# Nanobody mutations against a methyltransferase domain protein

A protein surface that mixes opposite charges with nonpolar side chains poses an awkward chemical problem. A binder must cover the nonpolar parts while replacing the water it strips from the polar ones, and a charge that suits one neighbor may repel the next. The strands and loops of this site, on a methyltransferase domain-containing protein from the Terrabacteria group, presented such a mixture to a 124-residue nanobody. Nothing here was measured: all structures and outcomes came from computational prediction.

Target sequence: MHAERGEDSRMTRWQGTDAPRGDDYDARWRSLAASGQNVHGEADLVESLLREYGGSRVLDAGCGTGRVAIELARRGFSTVGVDADPGMLAGAREKAPDLPWLEADLAGLDGHLDELFDLVLLAGNVMIFVAPHTEPTVLRQLSARLMPGGLLLAGFQIKPDRVSLADYDEYAQSAGLQAVARWATWDRAPYEGGAYAVSLHRRTDQAVSAHSSSQAKLRR

Starting nanobody: QVQLVESGGGLVQAGGSLRLSCAASERTFRRYGMGWFRQAPGKEREFVAAINWGGGSTDYADSVKGRFTISRDNNKNTISLQMNSLKPEDTAVYYCAAGRFLDGRFSERFVEHWGQGTQVTVSS

Co-folded model of the target and the binder:
């Protein structure tokens, strides 16, 4: 890492990769669709979970060029996409200019995004691309964007030098999120210890007693 | 069905004050940022003020900064607009709005629900 950044903050791991951006990224997904693969497994699972738990408002956190957010909007869900990479968002805005797209770091959403959602989605390995050591902060920020009882859904590769499932669960629990389910795939295949996991957590309904008197009516 | 009900409009002398209120259902207050827009005869509807769901973020049009204050009462499921030092140029129909509050801004294009409006008339 060169001294170009004089503070302790680090770029996201995504920003430091040679991974394709914008239209090149979308070409990968078009190629997968042309080969007959289901490119909307994430949207399928989100829709089924919202049918089960209720709700219609989704945050696509780390939305990239908007593949999932756009499909969810097409299905009638109310979506917001957020990403720190302006090149990815340029692609999203070109494809769907009428949807709400926000440029922001997931570790710093306060003041940028104050809406509450029924489900927050972390698709496309977002959790292994956040800046090193920011995983607990990201989860606190995202938990604060959930309604009580709302869902956090994340899929990512399990790699030795990235957040582990055990640490992810610990950070989620510290952010007020209880583990609900874990699958190997977006179509709910059982997780048996493999290198990819789709994890579902749920925000607790418990109110903080010091502030709860003025907020008691919000639960109705 | 989301219903937003404005009240508090009326006729006031220049330099005077009015307080507008907008009532909404508890469900609406739990899901939306809230704000005020206004439309004078023959003009485009313009943003006035907005406040997020939690009350910690507000935004104001430059023309009303320092004179108008938006507030939110989550116990009564209302927002209010305290309008001081009123000018004839503030004469308009004022609309309550519910929508998205993104990046500190409350954009008209992300308004999902509108009230019916309340007339404010400021005489010289």
């Amino acid at each position: 890492m060169h001294a170009e950044r004089g503070e302790d903050s680090r770029m996201t791991r995504w920003q430091g990769t040679d991974a394709p951006r914008g239209d090149d990224y979308d070409a990968r997904w078009r190629s997968l669709a042309a080969s007959g693969q289901n490119v909307h497994g994430e949207a399928d699972l989100v829709e089924s979970l919202l049918r089960e738990y209720g709700g219609s408002r989704v945050l696509d956190a780390g939305c990239g060029t908007g593949r999932v957010a756009i499909e969810l909007a097409r299905r009638g869900f109310s979506t917001v996409g957020v990403d720190a990479d302006p090149g990815m968002l340029a692609g999203a805005r070109e494809k769907a200019p009428d949807l709400p797209w926000l440029e922001a770091d997931l570790a710093g959403l306060d003041g940028h995004l104050d809406e509450l959602f029924d489900l927050v989605l972390l698709a496309g390995n977002v959790m292994i691309f956040v800046a090193p050591h920011t995983e607990p902060t990201v989860l606190r920020q995202l938990s604060a964007r959930l309604m009580p009882g709302g869902l956090l859904l994340a899929g990512f590769q399990i790699k030795p030098d990235r957040v582990s499932l055990a640490d992810y669960d610990e950070y989620a629990q510290s952010a007020g999120l209880q583990a609900v389910a874990r699958w190997a795939t977006w179509d709910r295949a059982p997780y048996e210890g493999g290198a990819y996991a789709v994890s579902l957590h749920r925000r607790t309904d418990q109110a903080v007693s010091a502030h709860s008197s003025s907020q008691a009516k919000l639960r109705r | 069905q989301v219903q937003l009900v404005e009240s508090g409009g009326g006729l006031v002398q220049a330099g005077g004050s009015l307080r507008l209120s907008c009532a909404a259902s508890e469900r609406t207050f739990r899901r939306y940022g809230m704000g005020w827009f206004r439309q004078a005869p023959g003009k485009e509807r313009e943003f006035v003020a907005a406040i997020n769901w939690g009350g910690g973020s507000t935004d104001y049009a430059d023309s009303v900064k320092g004179r108008f204050t938006i507030s939110r009462d989550n116990n009564k499921n209302t927002i209010s607009l305290q309008m001081n030092s009123l000018k004839p140029e503030d004469t308009a129909v004022y609309y309550c709005a519910a929508g998205r509050f993104l990046d500190g801004r409350f954009s008209e294009r992300f308004v999902e629900h509108w009230g019916q409006g309340t007339q404010v008339t400021v005489s010289s």

Residues are numbered sequentially along each chain, without an antibody numbering scheme. Target residues are labeled as such, and all others belong to the nanobody, whose binding loops are CDR1, CDR2 and CDR3.

In the starting model, CDR1 R31 formed a salt bridge with target D118, and CDR2 N52 hydrogen-bonded to target D114. CDR3 supplied the rest: R100 and E112 paired with target E115 and R57, respectively, D103 bonded to target H112, and L102 and F110 rested on target P100. Each variant was made from, and compared with, the running best, initially this design.

## E26→D, S57→N, F101→M and G104→E

With these four mutations, predicted affinity diminished versus the starting design. CDR1 E26 had only grazed target R220, CDR2 S57 had no steady contact, and CDR3 F101 and G104 had brushed target H112 and G111. The variant could not be docked with confidence, and such faint contacts did not explain why or single out a mutation.

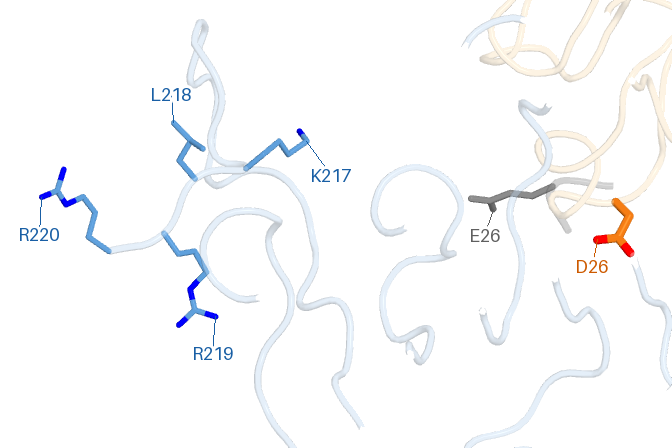
E26→D near target K217, L218, R219 and R220, with the old side chain in gray, the new one in orange and target residues in blue. Only one of the repeated predictions is pictured each time, with dashes for its possible hydrogen bonds; the description keeps to bonds found in a majority of the models.

## R30→S

Introducing R30→S in CDR1 was predicted to leave binding essentially intact. Arginine had skimmed target L116, M147, P148 and R220, whereas the shorter serine reached only the first two. The long, charged side chain apparently contributed little in this pose. The starting design remained the running best.

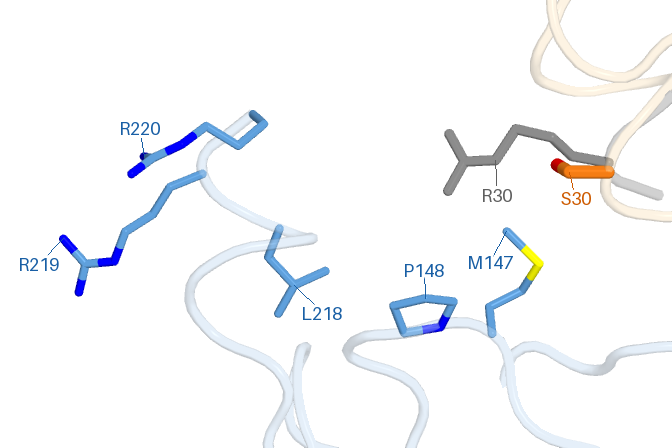
R30→S with target M147, P148 and L218 to R220.

## R31→F

R31→F in CDR1 was roughly neutral for modelled binding. Arginine had paired with target D118 but lay near the like charge of target R57. Phenylalanine instead settled against target L116, M147 and P148, and the pose shifted.

Y32 now leaned on target R57, and R100 gained contacts with target F117 and the backbone of target S78. However, R100 left target P100, and N52 lost its bond to target D114. Gains and losses seemingly canceled, and the mutation was not kept.

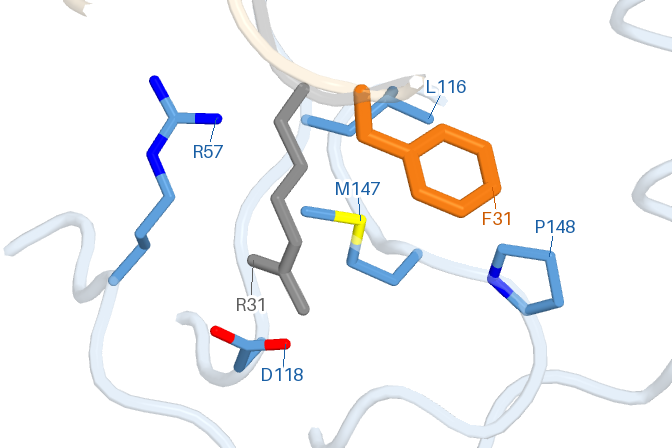
R31→F among target R57, L116, D118, M147 and P148.

## W53→S and F101→M

For this pair, computed affinity improved greatly over the running best. In CDR2, the bulky W53 had scarcely met target D114, but serine hydrogen-bonded to that residue's backbone. In CDR3, methionine grazed target H112 just as phenylalanine had. Y32 also gained packing and a hydrogen bond with target R57.

A small hydroxyl side chain may have let CDR2 approach the target backbone more closely, although neither mutation was tested alone. Both were carried forward in the new running best.

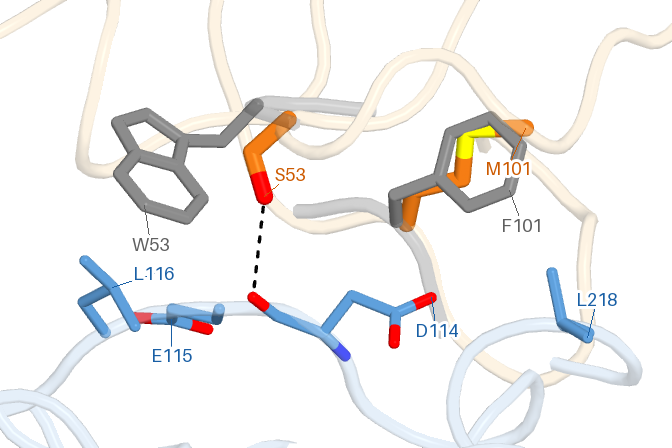
W53→S and F101→M with target D114, E115, L116 and L218.

## R31→H, S53→A, G104→A and E112→A

Introducing these mutations was predicted to lower binding sharply, and no reliable pose emerged. R31 and E112 had formed salt bridges with target D118 and R57, S53 had bonded to the backbone of target D114, and G104 had brushed target G111. Alanine can supply neither a hydroxyl nor a carboxylate, and histidine is a short, mostly uncharged substitute for arginine. Three polar links were thus put at risk together, plausibly explaining the loss. The variant was discarded.

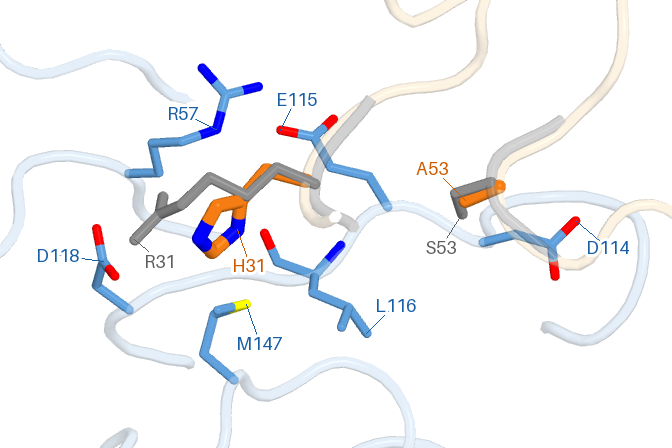
R31→H and S53→A, overlaid on the earlier design's pose, with target R57, D114, E115, L116 and D118.

## R31→K, R100→K, D103→Q and R109→F

This combination was strongly unfavorable for predicted binding and gave no dependable complex. R31 had paired with target D118, while R100 had paired with target E115, bonded to target S78 and lain against target V80 and P100. D103 had bonded twice to target H112, and CDR3 R109 to the backbone of target P97.

Lysine keeps arginine's charge but not its flat array of hydrogen-bond donors, glutamine outreaches aspartate, and phenylalanine has no side-chain donor. Any of these differences could have mattered, and none was adopted.

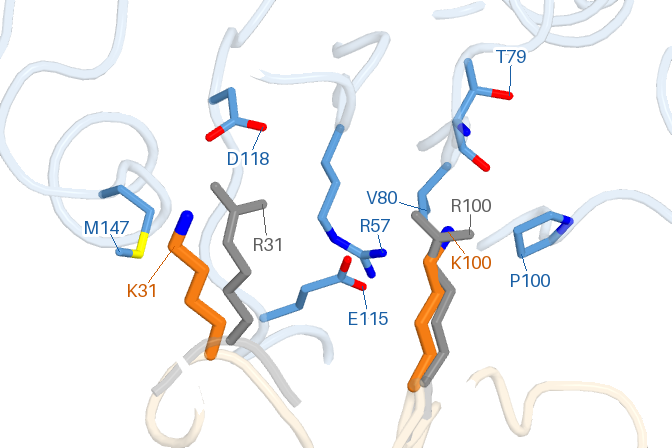
R100→K and R31→K, overlaid on the earlier design's pose, with target R57, V80, P100, E115 and D118.

## G56→D, S57→I, L102→Y and D103→E

Here, modelled affinity fell far below that of the running best, which stayed in place. CDR2 G56 and S57 had made no lasting contacts, but L102 had rested on target P100, and D103 had held target H112 by two hydrogen bonds, one between backbones. Larger side chains might have crowded this close approach. With four mutations and no trustworthy pose, that remained conjecture.

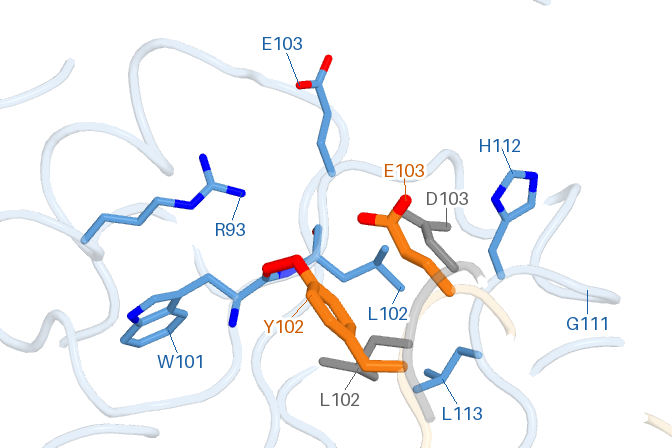
Nanobody D103→E and L102→Y beside target W101, L102, G111, H112 and L113.

## E112→M

Introducing E112→M alone was predicted to weaken binding severely. The CDR3 glutamate had formed a salt bridge with target R57. Methionine has a similar reach but no charge, and the variant found no convincing pose. The carboxylate therefore appeared important, and glutamate was retained.

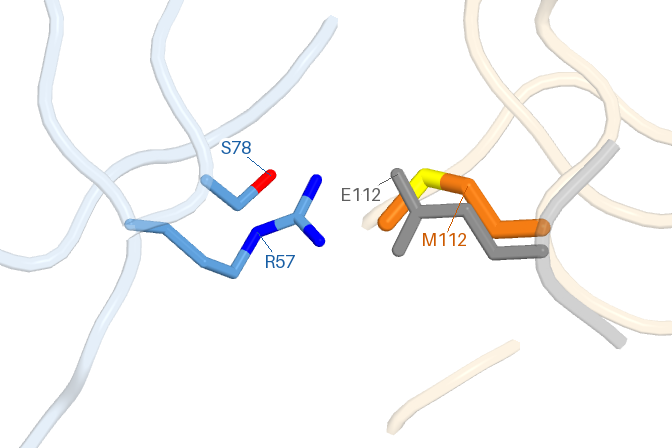
E112→M with target R57 and S78.

## S57→R

S57→R in CDR2 was approximately neutral for computed binding. Serine had no stable partner, while arginine was long enough to lie against target G111. This peripheral contact apparently added little, and the running best was unchanged.

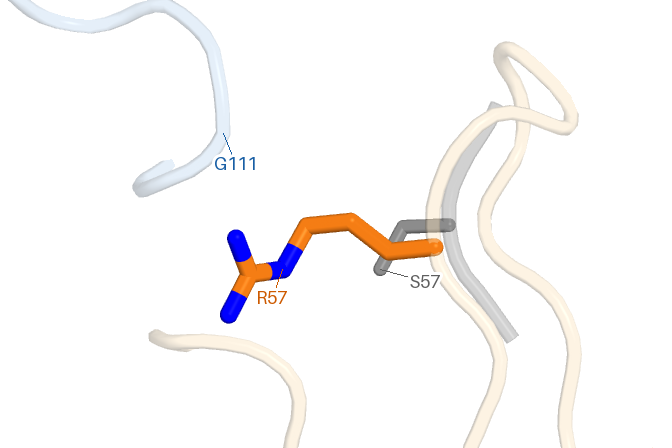
Nanobody S57→R near target G111.

## N52→L

With N52→L in CDR2, predicted affinity declined from the running best. Asparagine had hydrogen-bonded to target D114, whereas the similarly sized leucine could only press against it. Covering an acidic residue without offering a polar partner was probably costly, and new packing between D103 and target L102 did not compensate. Asparagine stayed.

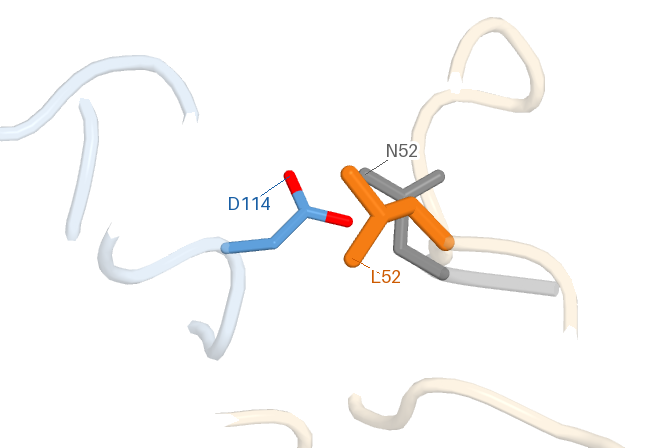
N52→L next to target D114.

## R100→D

Introducing R100→D in CDR3 was predicted to raise binding. This position lay between opposite charges. Arginine had paired with target E115 and contacted target S78, V80 and P100, but sat close to the positive target R57. Aspartate reversed the arrangement, forming a salt bridge with target R57 while lying near the negative target E115.

Elsewhere, R30 came to rest on target M147, and the backbones of R31 and S53 bonded to target L116 and E115, respectively. Y32 lost its hydrogen bond to target R57, and E112 gave up its salt bridge there, bonding to target S78 instead. The shorter acid may have both satisfied target R57 and let the other loops draw closer. This variant became the running best.

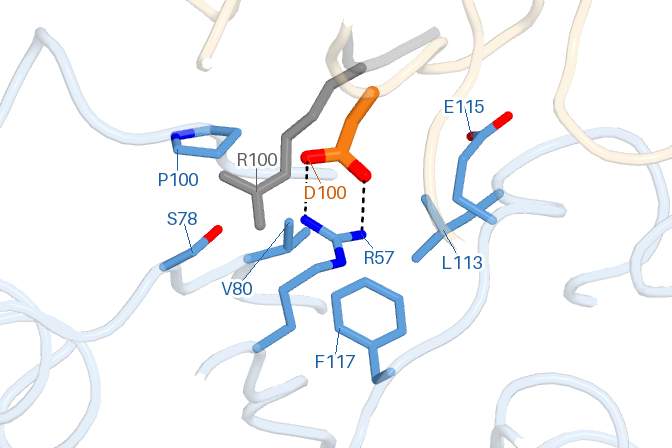
R100→D among target R57, S78, V80, P100 and E115.

## E112→D

E112→D was highly unfavorable for modelled binding and was set aside. Glutamate had been hydrogen-bonded to target S78. Aspartate kept the charge with one less methylene, yet no credible pose resulted. In this particular background, the shorter side chain may have been poorly placed to reach its partner.

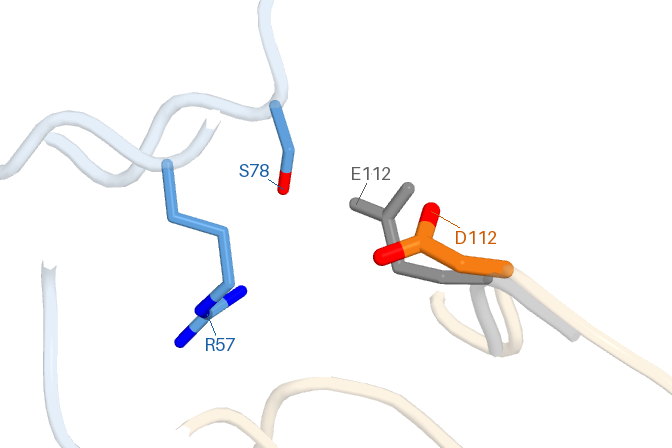
E112→D, overlaid on the earlier design's pose, with target R57 and S78.

## G33→A, S57→R, D103→N and E112→D

With these four mutations, computed affinity improved over the running best. In CDR1, A33 packed against target E115, which glycine had hardly reached. The new arginine at 57 merely brushed target G111. N103 preserved both of aspartate's hydrogen bonds to target H112, so those bonds needed no charge. D112 kept the bond to target S78 and added a salt bridge with target R57.

The same E112→D mutation had just fared badly alone, so its effect evidently depended on its companions. Perhaps they adjusted the loops enough for the shorter acid to fit, but none could be credited individually. All four entered the running best.

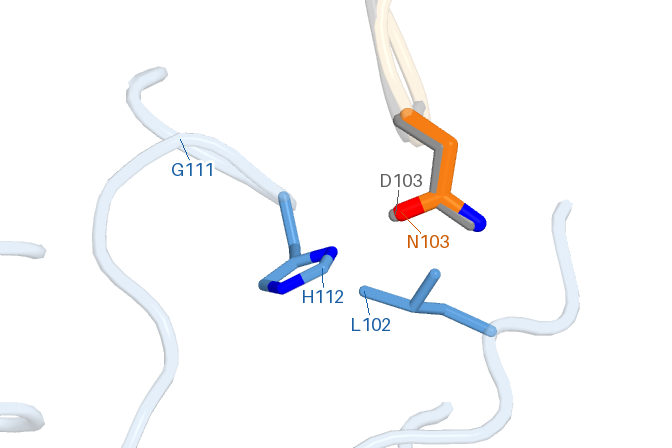
D103→N beside target L102, G111 and H112.

## G99→A

Introducing G99→A in CDR3 was predicted to reduce binding drastically, leaving no well-defined pose. Glycine had made only a glancing contact with target E115, which did not account for the result. It may instead have allowed a backbone conformation or tight fit that positioned the neighboring D100. Glycine was kept.

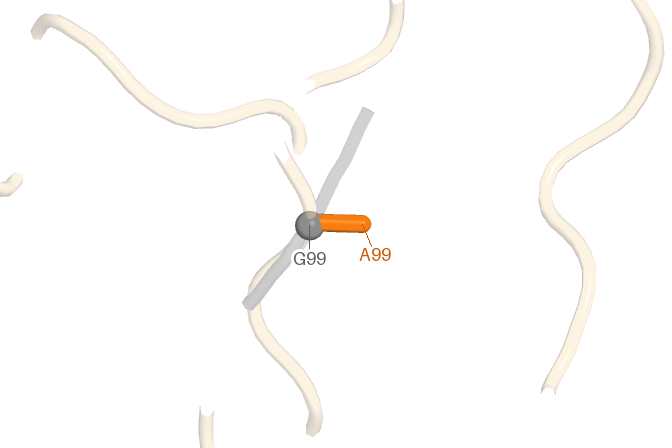
G99→A, overlaid on the earlier design's pose, with no target residue close enough to be drawn.

## Y32→Q

Y32→Q in CDR1 was about neutral for predicted binding. Glutamine lay against target R57 as tyrosine had, and R31 gained packing with target L116. An aromatic ring thus seemed dispensable for this contact, but the running best kept its tyrosine.

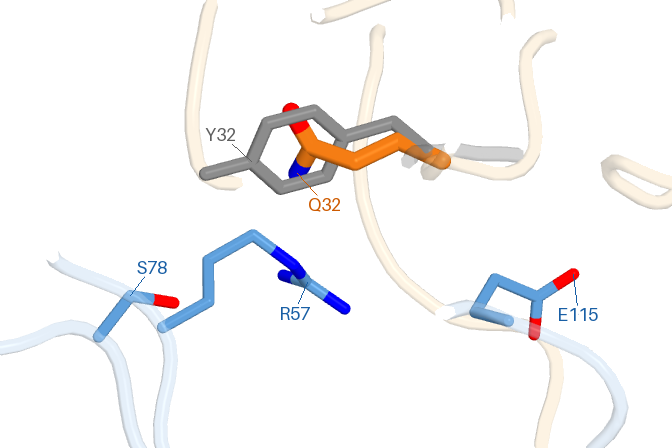
Y32→Q with target R57, S78 and E115.

## A33→L and D112→F

For this pair, modelled affinity dropped steeply from the running best, and the complex could not be placed reliably. A33 had fitted against target E115, and D112 had engaged target R57 and S78. Leucine may have been too large for the first site, while phenylalanine removed the carboxylate from the second. The latter echoed E112→M, although the two effects could not be separated. Neither mutation was retained.

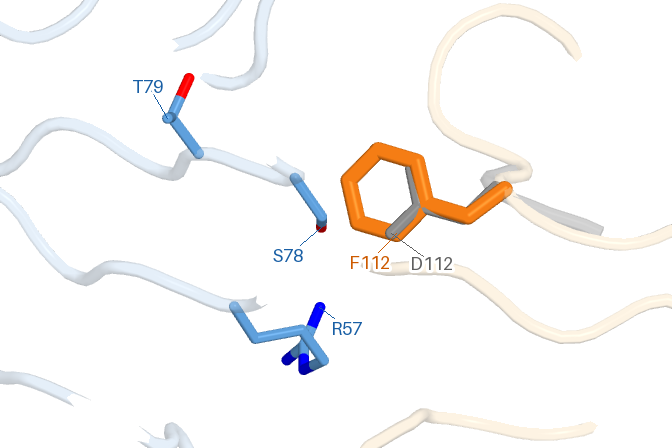
D112→F, overlaid on the earlier design's pose, with target R57, S78 and T79.

## T28→I

Introducing T28→I in CDR1 was predicted to strengthen binding. Neither threonine nor isoleucine contacted the target steadily, but Y32 gained a hydrogen bond to target S78. The effect was presumably indirect, perhaps through the conformation of CDR1. The mutation was carried forward.

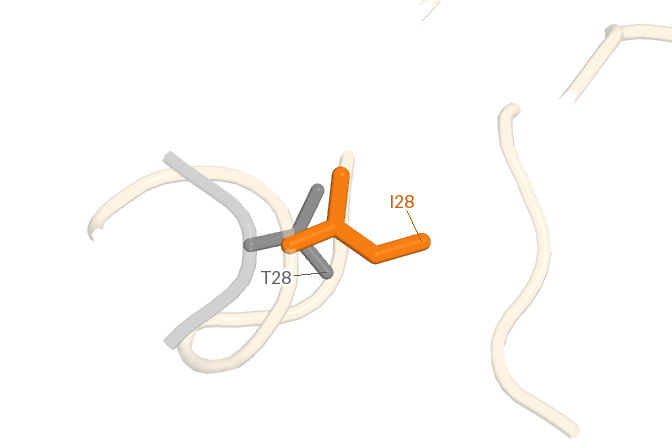
T28→I, with no target residue near enough to be shown.

## The final design

This last variant was the best overall, with a confidently modelled interface and far stronger predicted binding than the starting design. It carried T28→I, G33→A, W53→S, S57→R, R100→D, F101→M, D103→N and E112→D.

Final nanobody: QVQLVESGGGLVQAGGSLRLSCAASERIFRRYAMGWFRQAPGKEREFVAAINSGGGRTDYADSVKGRFTISRDNNKNTISLQMNSLKPEDTAVYYCAAGDMLNGRFSERFVDHWGQGTQVTVSS

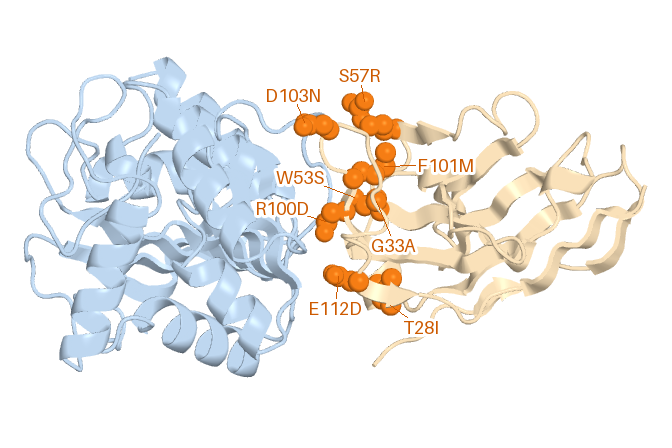
The whole final complex, with the target in pale blue, the nanobody in pale orange and side chains that differ from the start as orange spheres.

## What this target wants from a binder

The predictions favored two CDR3 carboxylates, at 100 and 112, around target R57, with the second also bonding to target S78. Whether glutamate or aspartate suited 112 depended on the rest of the sequence.

Along the target loop from H112 to L116, they favored compact side chains and backbone hydrogen bonds. N103 engaged target H112, S53 the backbone of target D114, and the backbones of S53 and M101 target E115, with A33 packed alongside. Nonpolar L102 and F110 covered target P100, and R109 rested on target D98, though none of these three was varied alone. In CDR1, R31 paired with target D118 and bonded to the backbone of target L116, while Y32 contacted target R57 and S78. Positions 30, 31, 32 and 57 each tolerated a substitution.

The predictions disfavored a nonpolar side chain at 112, arginine rather than aspartate at 100, leucine in place of the polar N52, and even one added methyl group on G99. Longer side chains at 103 and leucine at 33 also warranted caution, although they appeared only alongside other mutations.